# Designing a minibinder for UreD

A lysine on a strand of the target stands out at this site, offering a binder both backbone hydrogen bonds and a charged side chain. The target is urease accessory protein UreD from Bacteroidota, and the binder has 80 residues.

Target sequence: MIASLHIQVASRGERAYLRKAYFSPPFKLADITENKNGKFLHVMQMSSSPGILDGDRYQVNVEVGDRCHLQLHTQSYQRLFKMKTGASQHMEVHVGKGASFIYLPHPCVPQEDSDFSAVNKIYLSTGSVLVWGEIITCGRKLNGEIFRFSRYHSRTEIFLDNRLIIKENLRLLPGSECMEGTGMLEGFTHQASLVYQAECKPADHLLAVASAFLATQEDIIFGITSGAGTSILLRILGFKSEQLFFCLKEISDILTETK

Starting design: MKLFVNISAQEIDDDGDGEGYATNFFWFVLKLGKEHNLKLLIDDDVELPVRVTMTLDNTAFVVKFNGKRYRVIVDVQAER

The two are predicted to dock like this:
């Protein structure tokens, strides 16, 4: 099914609002903002579909106006079902001057024979803040389904003022590559990543707090490094979806100085 | 000793000028003092072969592959 989602956040005076909230089936959108006086508008992306099905082609467009702040939430795990022809998602995000965008979707669960590709293009303006998270799992681990999917391919390109600054190309092919191998899952079953980009690199004490928090977590390994310019790149390997999801949310709160 | 390794690759011209971006790759299991033969998926159809020996110093070098030149930067952090 071809489906589209278009979110546009704009300001009216000092308040941000949803200027556009277009969705086609199976998508739905809800404004879930509880604190009307808070900095961020909170929107939840929902779906009446049980997950991504064979032949699905999703198009997601997000525009965050100048000095507007948006967090886009997902409703549940992104399940990738068995496929014959494959499925895809294209996501395009524009973050205005002095604006913020936080995207921490639920973990992805690629089931047996799923064949999925994603292309993410994120266009940042001067003074903007980005938090971009991704969590991939081995599949339905409790059912004994470990790396039985055909293909997971996620490409992410981040631009600052139309100049490409960060590119990540994650391709997992369990049928032709060893998932336990070096540079893949390395004996773990779950990988989380986070990109933080802002005009200034986070203060050293915030990075220390983030690292100290992650060091309290059992059964993970992690690293935090500088990316291009002022970006911070985080990787976590582990065994539990909810733990990694919690970790990314906590790191986002630390780096953006929110509670 | 555990290492967190970030390797980035950027296509450059003959003068060493690049696009201003790099593709990033990460490892937790590379061993200090050992030579590793890695393949970096820098584009959908391009797996860049990289031979690197792990040290505690950040390093940079150029790789020629399929008529193109790539600057490779190795960023290494030692962890407890």
């Amino acid at each position: 099914m071809i489906a589209s989602l278009h979110i546009q956040v704009a300001s009216r005076g000092e308040r941000a609002y949803l200027r556009k909230a277009y969705f086609s089936p199976p998508f739905k959108l809800a404004d879930i903002t509880e604190n009307k006086n808070g900095k961020f508008l909170h929107v939840m992306q929902m779906s009446s579909s049980p997950g991504i099905l064979d032949g699905d082609r999703y198009q997601v467009n997000v525009e965050v106006g100048d000095r507007c702040h948006l967090q886009l939430h997902t409703q549940s795990y992104q399940r990738l079902f068995k496929m014959k022809t494959g499925a895809s998602q294209h996501m395009e995000v524009h973050v205005g001057k002095g604006a913020s965008f936080i995207y921490l979707p639920h973990p992805c669960v690629p089931q047996e024979d799923s064949d999925f590709s994603a292309v993410n293009k994120i266009y940042l303006s001067t003074g903007s803040v980005l938090v971009w998270g991704e969590i991939i799992t081995c599949g339905r681990k409790l059912n004994g389904e470990i790396f039985r999917f055909s293909r997971y391919h996620s490409r992410t390109e981040i631009f600052l003022d139309n100049r490409l600054i960060i590119k990540e190309n994650l391709r997992l092919l369990p049928g032709s590559e060893c998932m336990e191998g070096t540079g893949m899952l390395e004996g773990f079953t779950h990988q989380a990543s986070l990109v933080y980009q802002a005009e200034c690199k986070p203060a050293d004490h915030l990075l220390a707090v983030a690292s100290a928090f992650l060091a309290t977590q059992e059964d993970i390994i992690f690293g935090i490094t500088s990316g291009a310019g002022t970006s911070i790149l985080l990787r976590i390997l582990g065994f539990k979806s909810e733990q990694l999801f919690f970790c990314l949310k906590e790191i986002s709160d630390i780096l953006t100085e929110t509670k | 000793m555990k290492l967190f390794v970030n390797i980035s690759a950027q296509e450059i011209d003959d003068d060493g000028d690049g696009e201003g971006y790099a593709t990033n790759f990460f490892w937790f299991v590379l061993k200090l003092g050992k030579e590793h033969n890695l393949k970096l998926l820098i584009d959908d159809d391009v797996e860049l072969p990289v031979r690197v020996t792990m040290t505690l110093d950040n390093t940079a070098f150029v790789v020629k592959f399929n008529g193109k030149r790539y600057r490779v930067i190795v960023d290494v952090q030692a962890e407890r």

That lysine is the target's Lys167. All structures and changes in binding here are computed, and none has been checked by experiment. Each trial is compared with the reference, the best design up to that point.

## The binder's second strand and its neighbors

Q: Binder Phe25, on strand 2, has no consistent contact with the target. What does F25Y do?

A: Predicted affinity is essentially unchanged, and the reference stays. Tyr25 also lacks a steady partner, so its hydroxyl probably has little to act on.

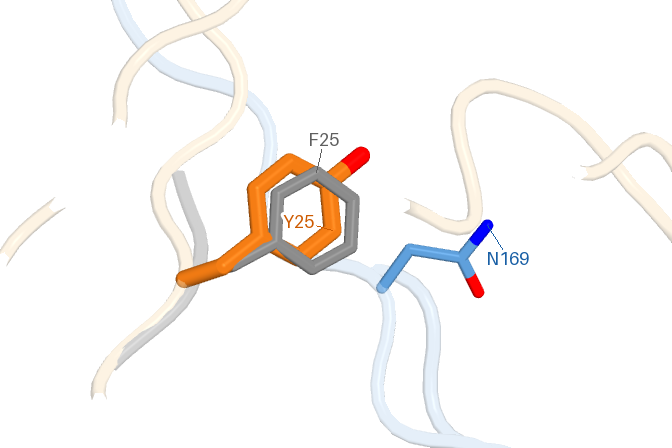
F25Y near target Asn169, with the old side chain gray, the new one orange and the target blue. Each close-up shows one of several predicted models, with close polar atoms joined by dashes; the text follows the consensus of the predictions, so the two can differ.

Q: Binder Phe28 lies against target Ile221, Phe222, Arg235 and Leu237, with a backbone hydrogen bond to Glu186. How does F28L fare?

A: It is a far better predicted binder and becomes the reference. Leu28 only grazes target Thr182, but the binder shifts: its Thr23 pairs with the Lys167 backbone, Phe25 reaches Leu233, and Trp27 occupies Phe28's former patch. The benefit probably comes from this rearrangement.

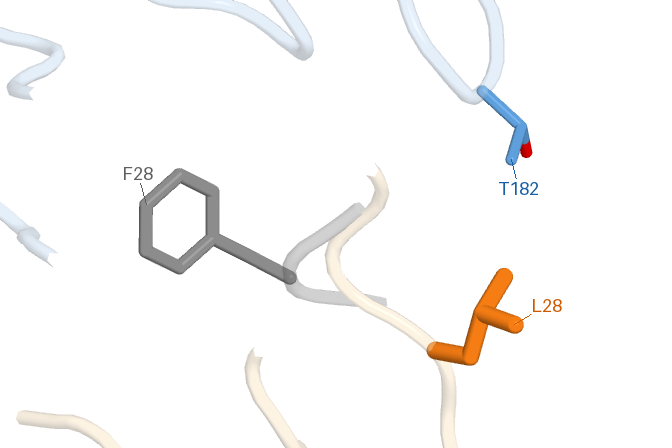
F28L beside target Thr182, with the old binder overlaid on the new pose.

Q: Binder Gly20 shares a backbone hydrogen bond with target Leu164, while Phe25 now rests on Leu233 and Arg235. What follows from G20S with F25Y?

A: The pair is expected to hurt greatly. Ser20 loses the hydrogen bond, whereas Tyr25 keeps the packing and adds a backbone hydrogen bond to Arg235. The loop may need glycine's flexibility, though this trial cannot separate the substitutions.

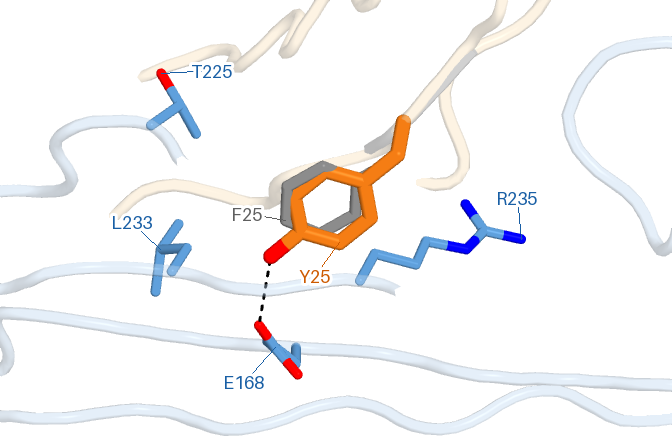
F25Y with target Glu168, Thr225, Leu233 and Arg235.

## Around the target strand bearing Phe222 and Thr225

Q: Binder Asn6, on strand 1, sits against target Thr225. What is the effect of N6T?

A: Predicted affinity is much lower. Thr6 still touches Thr225, so the contacts do not explain the drop.

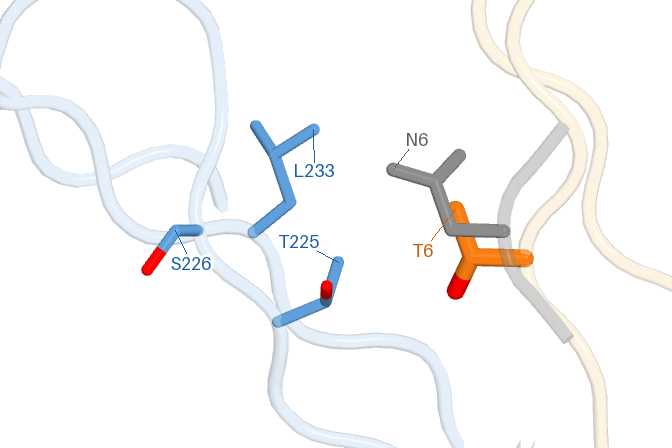
N6T with target Thr225, Ser226 and Leu233.

Q: Binder Glu79, on strand 6, just brushes target Phe222. Does E79G matter?

A: It is predicted to be tolerated, with no clear gain, and is not kept. Gly79 skims Phe222 and Gly223, and binder Arg80 gains contacts with Phe222. The glutamate side chain seems dispensable.

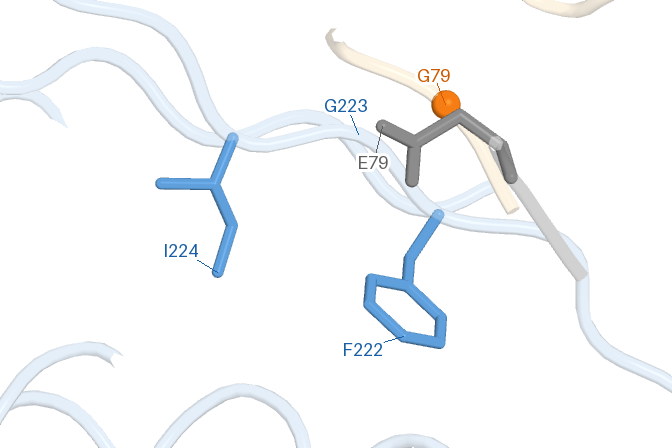
E79G with target Phe222, Gly223 and Ile224.

## Near target Thr182

Q: Binder Leu28 lightly touches target Thr182. What happens with L28D?

A: The predicted effect is strongly negative. Asp28 grazes target Glu186, and bringing two carboxylates together may be the cost.

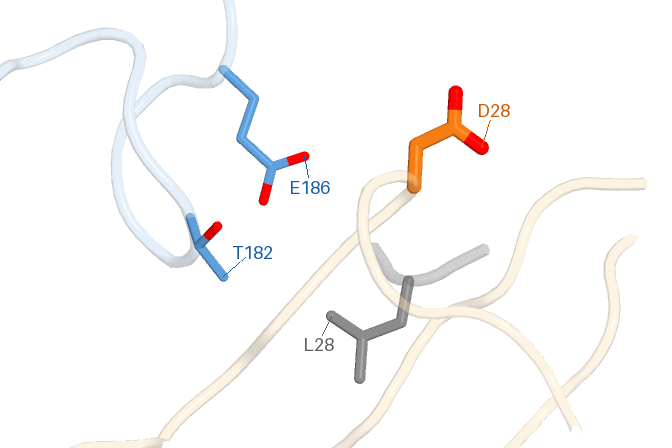
L28D with target Thr182 and Glu186.

Q: Binder Glu19, in a loop, contacts target Arg163 and hydrogen-bonds to the Leu164 backbone, while Phe26 covers Thr182 and Gly183. How do E19V and F26Y fare together?

A: This is a poorer predicted binder. Neither new residue holds a steady contact with the target, and either loss could be responsible.

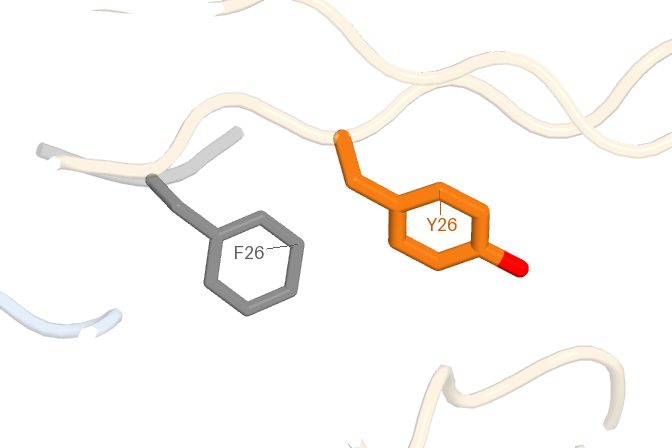
F26Y, with the old binder overlaid on the new pose and no target residue near enough to draw.

## The binder's second and third strands and acidic loop

Q: Binder Ile42, on strand 3, makes a backbone hydrogen bond to target Lys167. What does I42W do?

A: It is predicted to be very damaging. The bond survives, but elsewhere binder Phe4 loses contact with Arg235. The bulky ring may disturb the binder's own packing, although the local contacts offer no explanation.

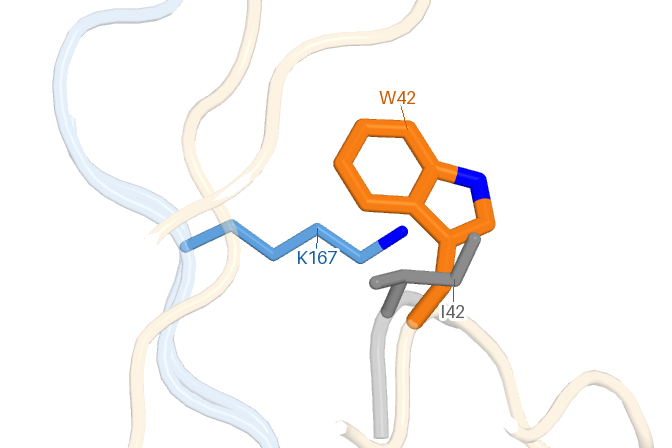
I42W with target Lys167.

Q: Binder Trp27 spans target Glu186, Ile221, Phe222, Arg235 and Leu237. How does W27V compare?

A: Predicted affinity is far lower. Val27 reaches only Arg235, suggesting that a small branched side chain cannot replace the broad indole surface.

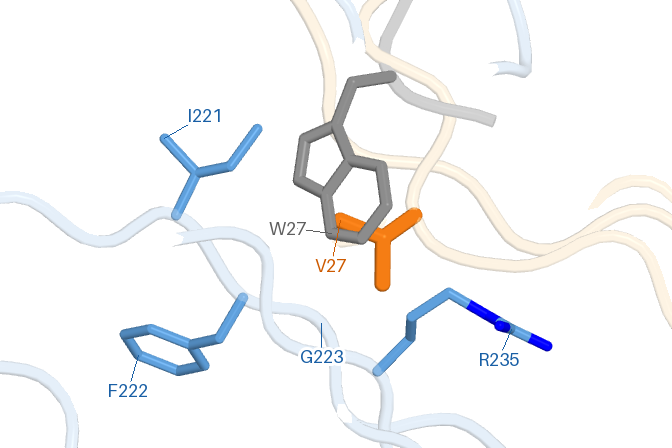
W27V with target Ile221, Phe222, Gly223 and Arg235, the old binder overlaid on the new pose.

Q: Binder Phe25 lies on target Leu233 and Arg235. What comes of F25W?

A: The substitution is expected to hurt. Trp25 pairs with the Lys167 backbone and touches Gly227 and Leu233, but leaves Arg235. The double ring may fit this spot less comfortably.

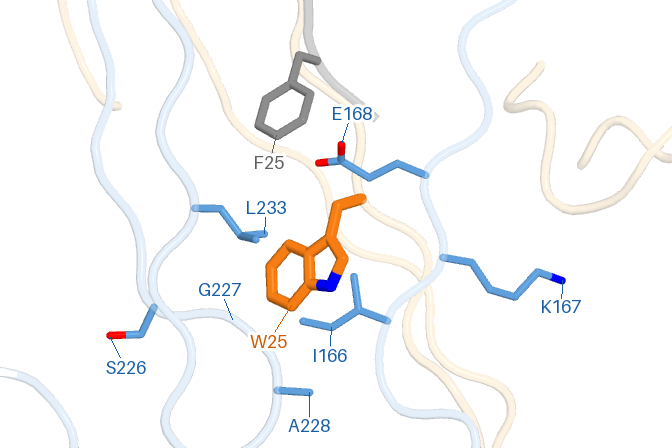
F25W with target Lys167, Gly227 and Leu233, the old binder overlaid on the new pose.

Q: Binder Phe26 covers target Thr182 and Gly183. What about F26H?

A: The predicted effect is negative. His26 makes no lasting contact, as with tyrosine earlier, so this spot appears to prefer a nonpolar ring.

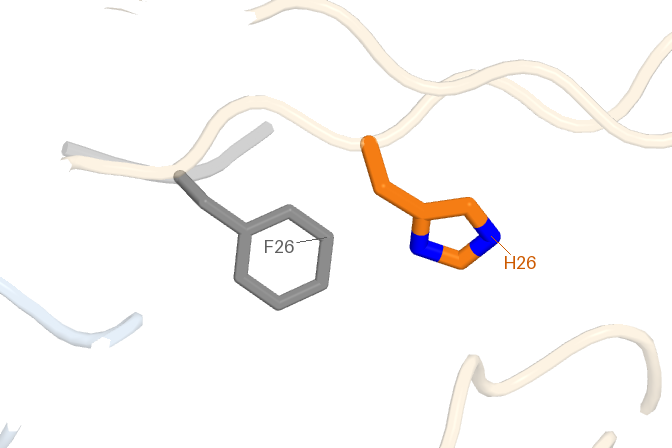
F26H, with the old binder overlaid on the new pose and no target residue within drawing range.

Q: In a binder loop, Asp44 and Asp45 form salt bridges with target Arg155 and Arg171, respectively. What do D44A and D45Y do together?

A: They give a much poorer predicted binder, which cannot be placed reliably on the target. Removing two charges that complement the arginines is a plausible cause, but each substitution's share is unknown.

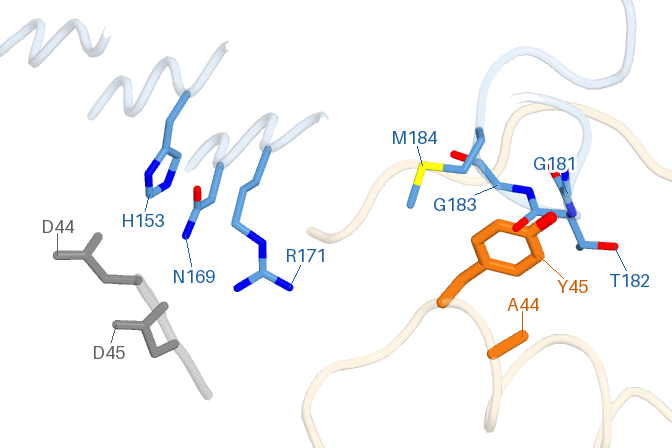
D44A and D45Y overlaid on the earlier pose, with target residues including His153, Asn169 and Arg171.

## From target Lys167 across to Phe188

Q: Binder Phe25 still rests on target Leu233 and Arg235. What does F25Y alone do in the reference carrying Leu28?

A: It is expected to help and is carried forward. Tyr25 contacts target Ile166, Gly227 and Leu233, pairs with the Lys167 backbone, and hydrogen-bonds to the Ala228 backbone. That last bond, absent with tryptophan, may explain the advantage. The neutral first trial probably reflects a pose that left this position out of reach, and the loss with G20S now points to the serine.

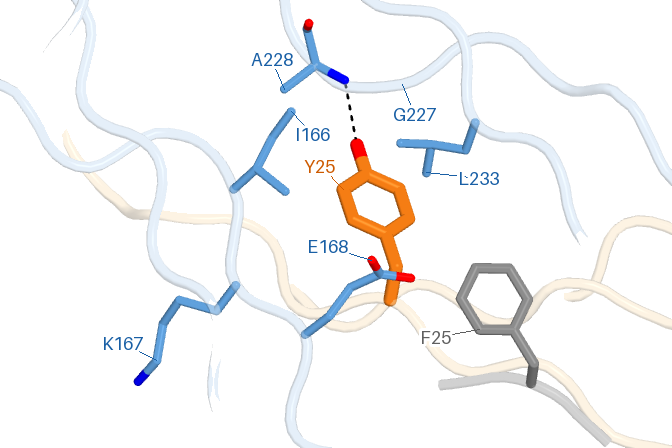
F25Y with target Ile166, Lys167, Ala228 and Leu233, the old binder overlaid on the new pose.

Q: Binder Leu28 now touches target Gly183, while Pro49, on strand 4, has no regular target contact. What results from L28F with P49V?

A: The combination is predicted to be highly damaging. Phe28 meets Thr182 and Gly183, Val49 remains out of contact, and binder Lys2 loses its salt bridge to Glu186. Either the larger ring or a structural cost of removing proline could be at fault.

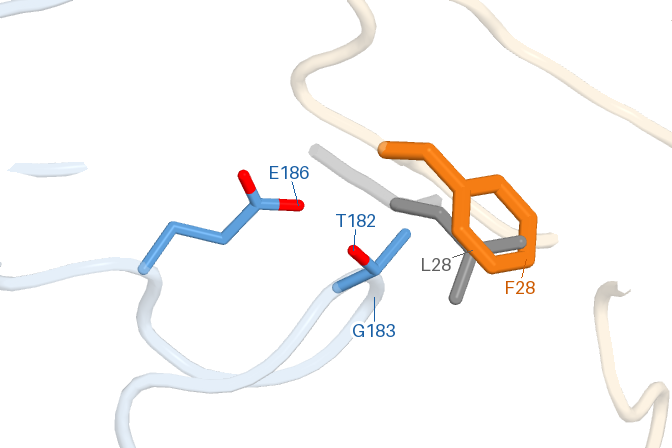
L28F with target Thr182, Gly183 and Glu186.

Q: Binder Val29 leans on target Glu186, and the terminal Arg80 on Phe188. How do V29I and R80V fare?

A: Predicted affinity is higher, and both enter the reference. Ile29 pairs with the Gly183 backbone and contacts Glu186, Phe188 and Leu237, while Val80 touches Phe188 and Ile221. Fuller coverage of this nonpolar patch probably helps, though neither substitution can be credited alone.

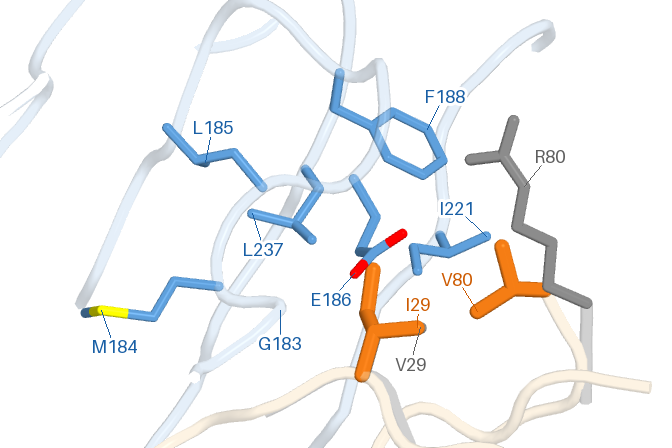
V29I and R80V with target Gly183, Glu186, Phe188, Ile221 and Leu237.

Q: Binder Ile29 bonds to target Gly183 and nestles among Glu186, Phe188 and Leu237. What does I29F do?

A: The predicted effect is strongly negative. The pose shifts, and Phe29 settles on Ile221, Phe222, Arg235 and Leu237, giving up the Gly183 bond. Binder Phe4 loses three of those same partners, suggesting that the rings compete for one patch.

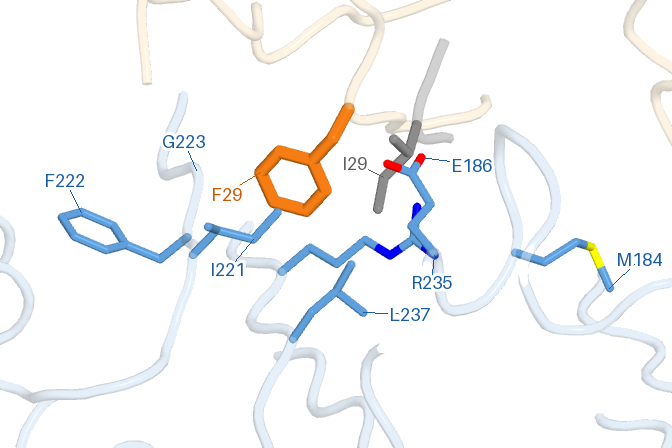
I29F with target Ile221, Phe222, Arg235 and Leu237.

## The whole interface

The best design carries F25Y, F28L, V29I and R80V. It is a far better predicted binder than the start, with a confidently modelled interface.

Final design: MKLFVNISAQEIDDDGDGEGYATNYFWLILKLGKEHNLKLLIDDDVELPVRVTMTLDNTAFVVKFNGKRYRVIVDVQAEV

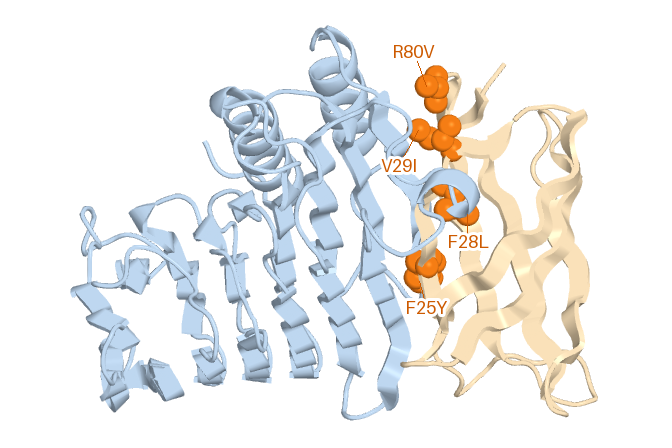
The final complex, with the target pale blue, the binder pale orange and the substituted side chains as orange spheres.

The predictions favor a binder whose second strand pairs with the target backbone at Ile165 and Lys167, through Thr23 and Tyr25. Along that strand they favor tyrosine at 25 to reach target Ala228, phenylalanine at 26, a broad tryptophan at 27 and leucine at 28, which seems to set the pose. Nonpolar binder residues Phe4, Ile29 and Val80 cover the target patch around Phe188, Ile221 and Leu237. Charges complement the target at the edges, with binder Asp44 facing Arg155, Glu47 facing Arg171 and Lys2 facing Glu186.

The predictions also favor keeping binder Asn6, Gly20 and Ile42. They argue against shrinking position 27, placing aspartate at 28, using tryptophan at 25 or phenylalanine at 29, and removing the acids at 44 and 45 together.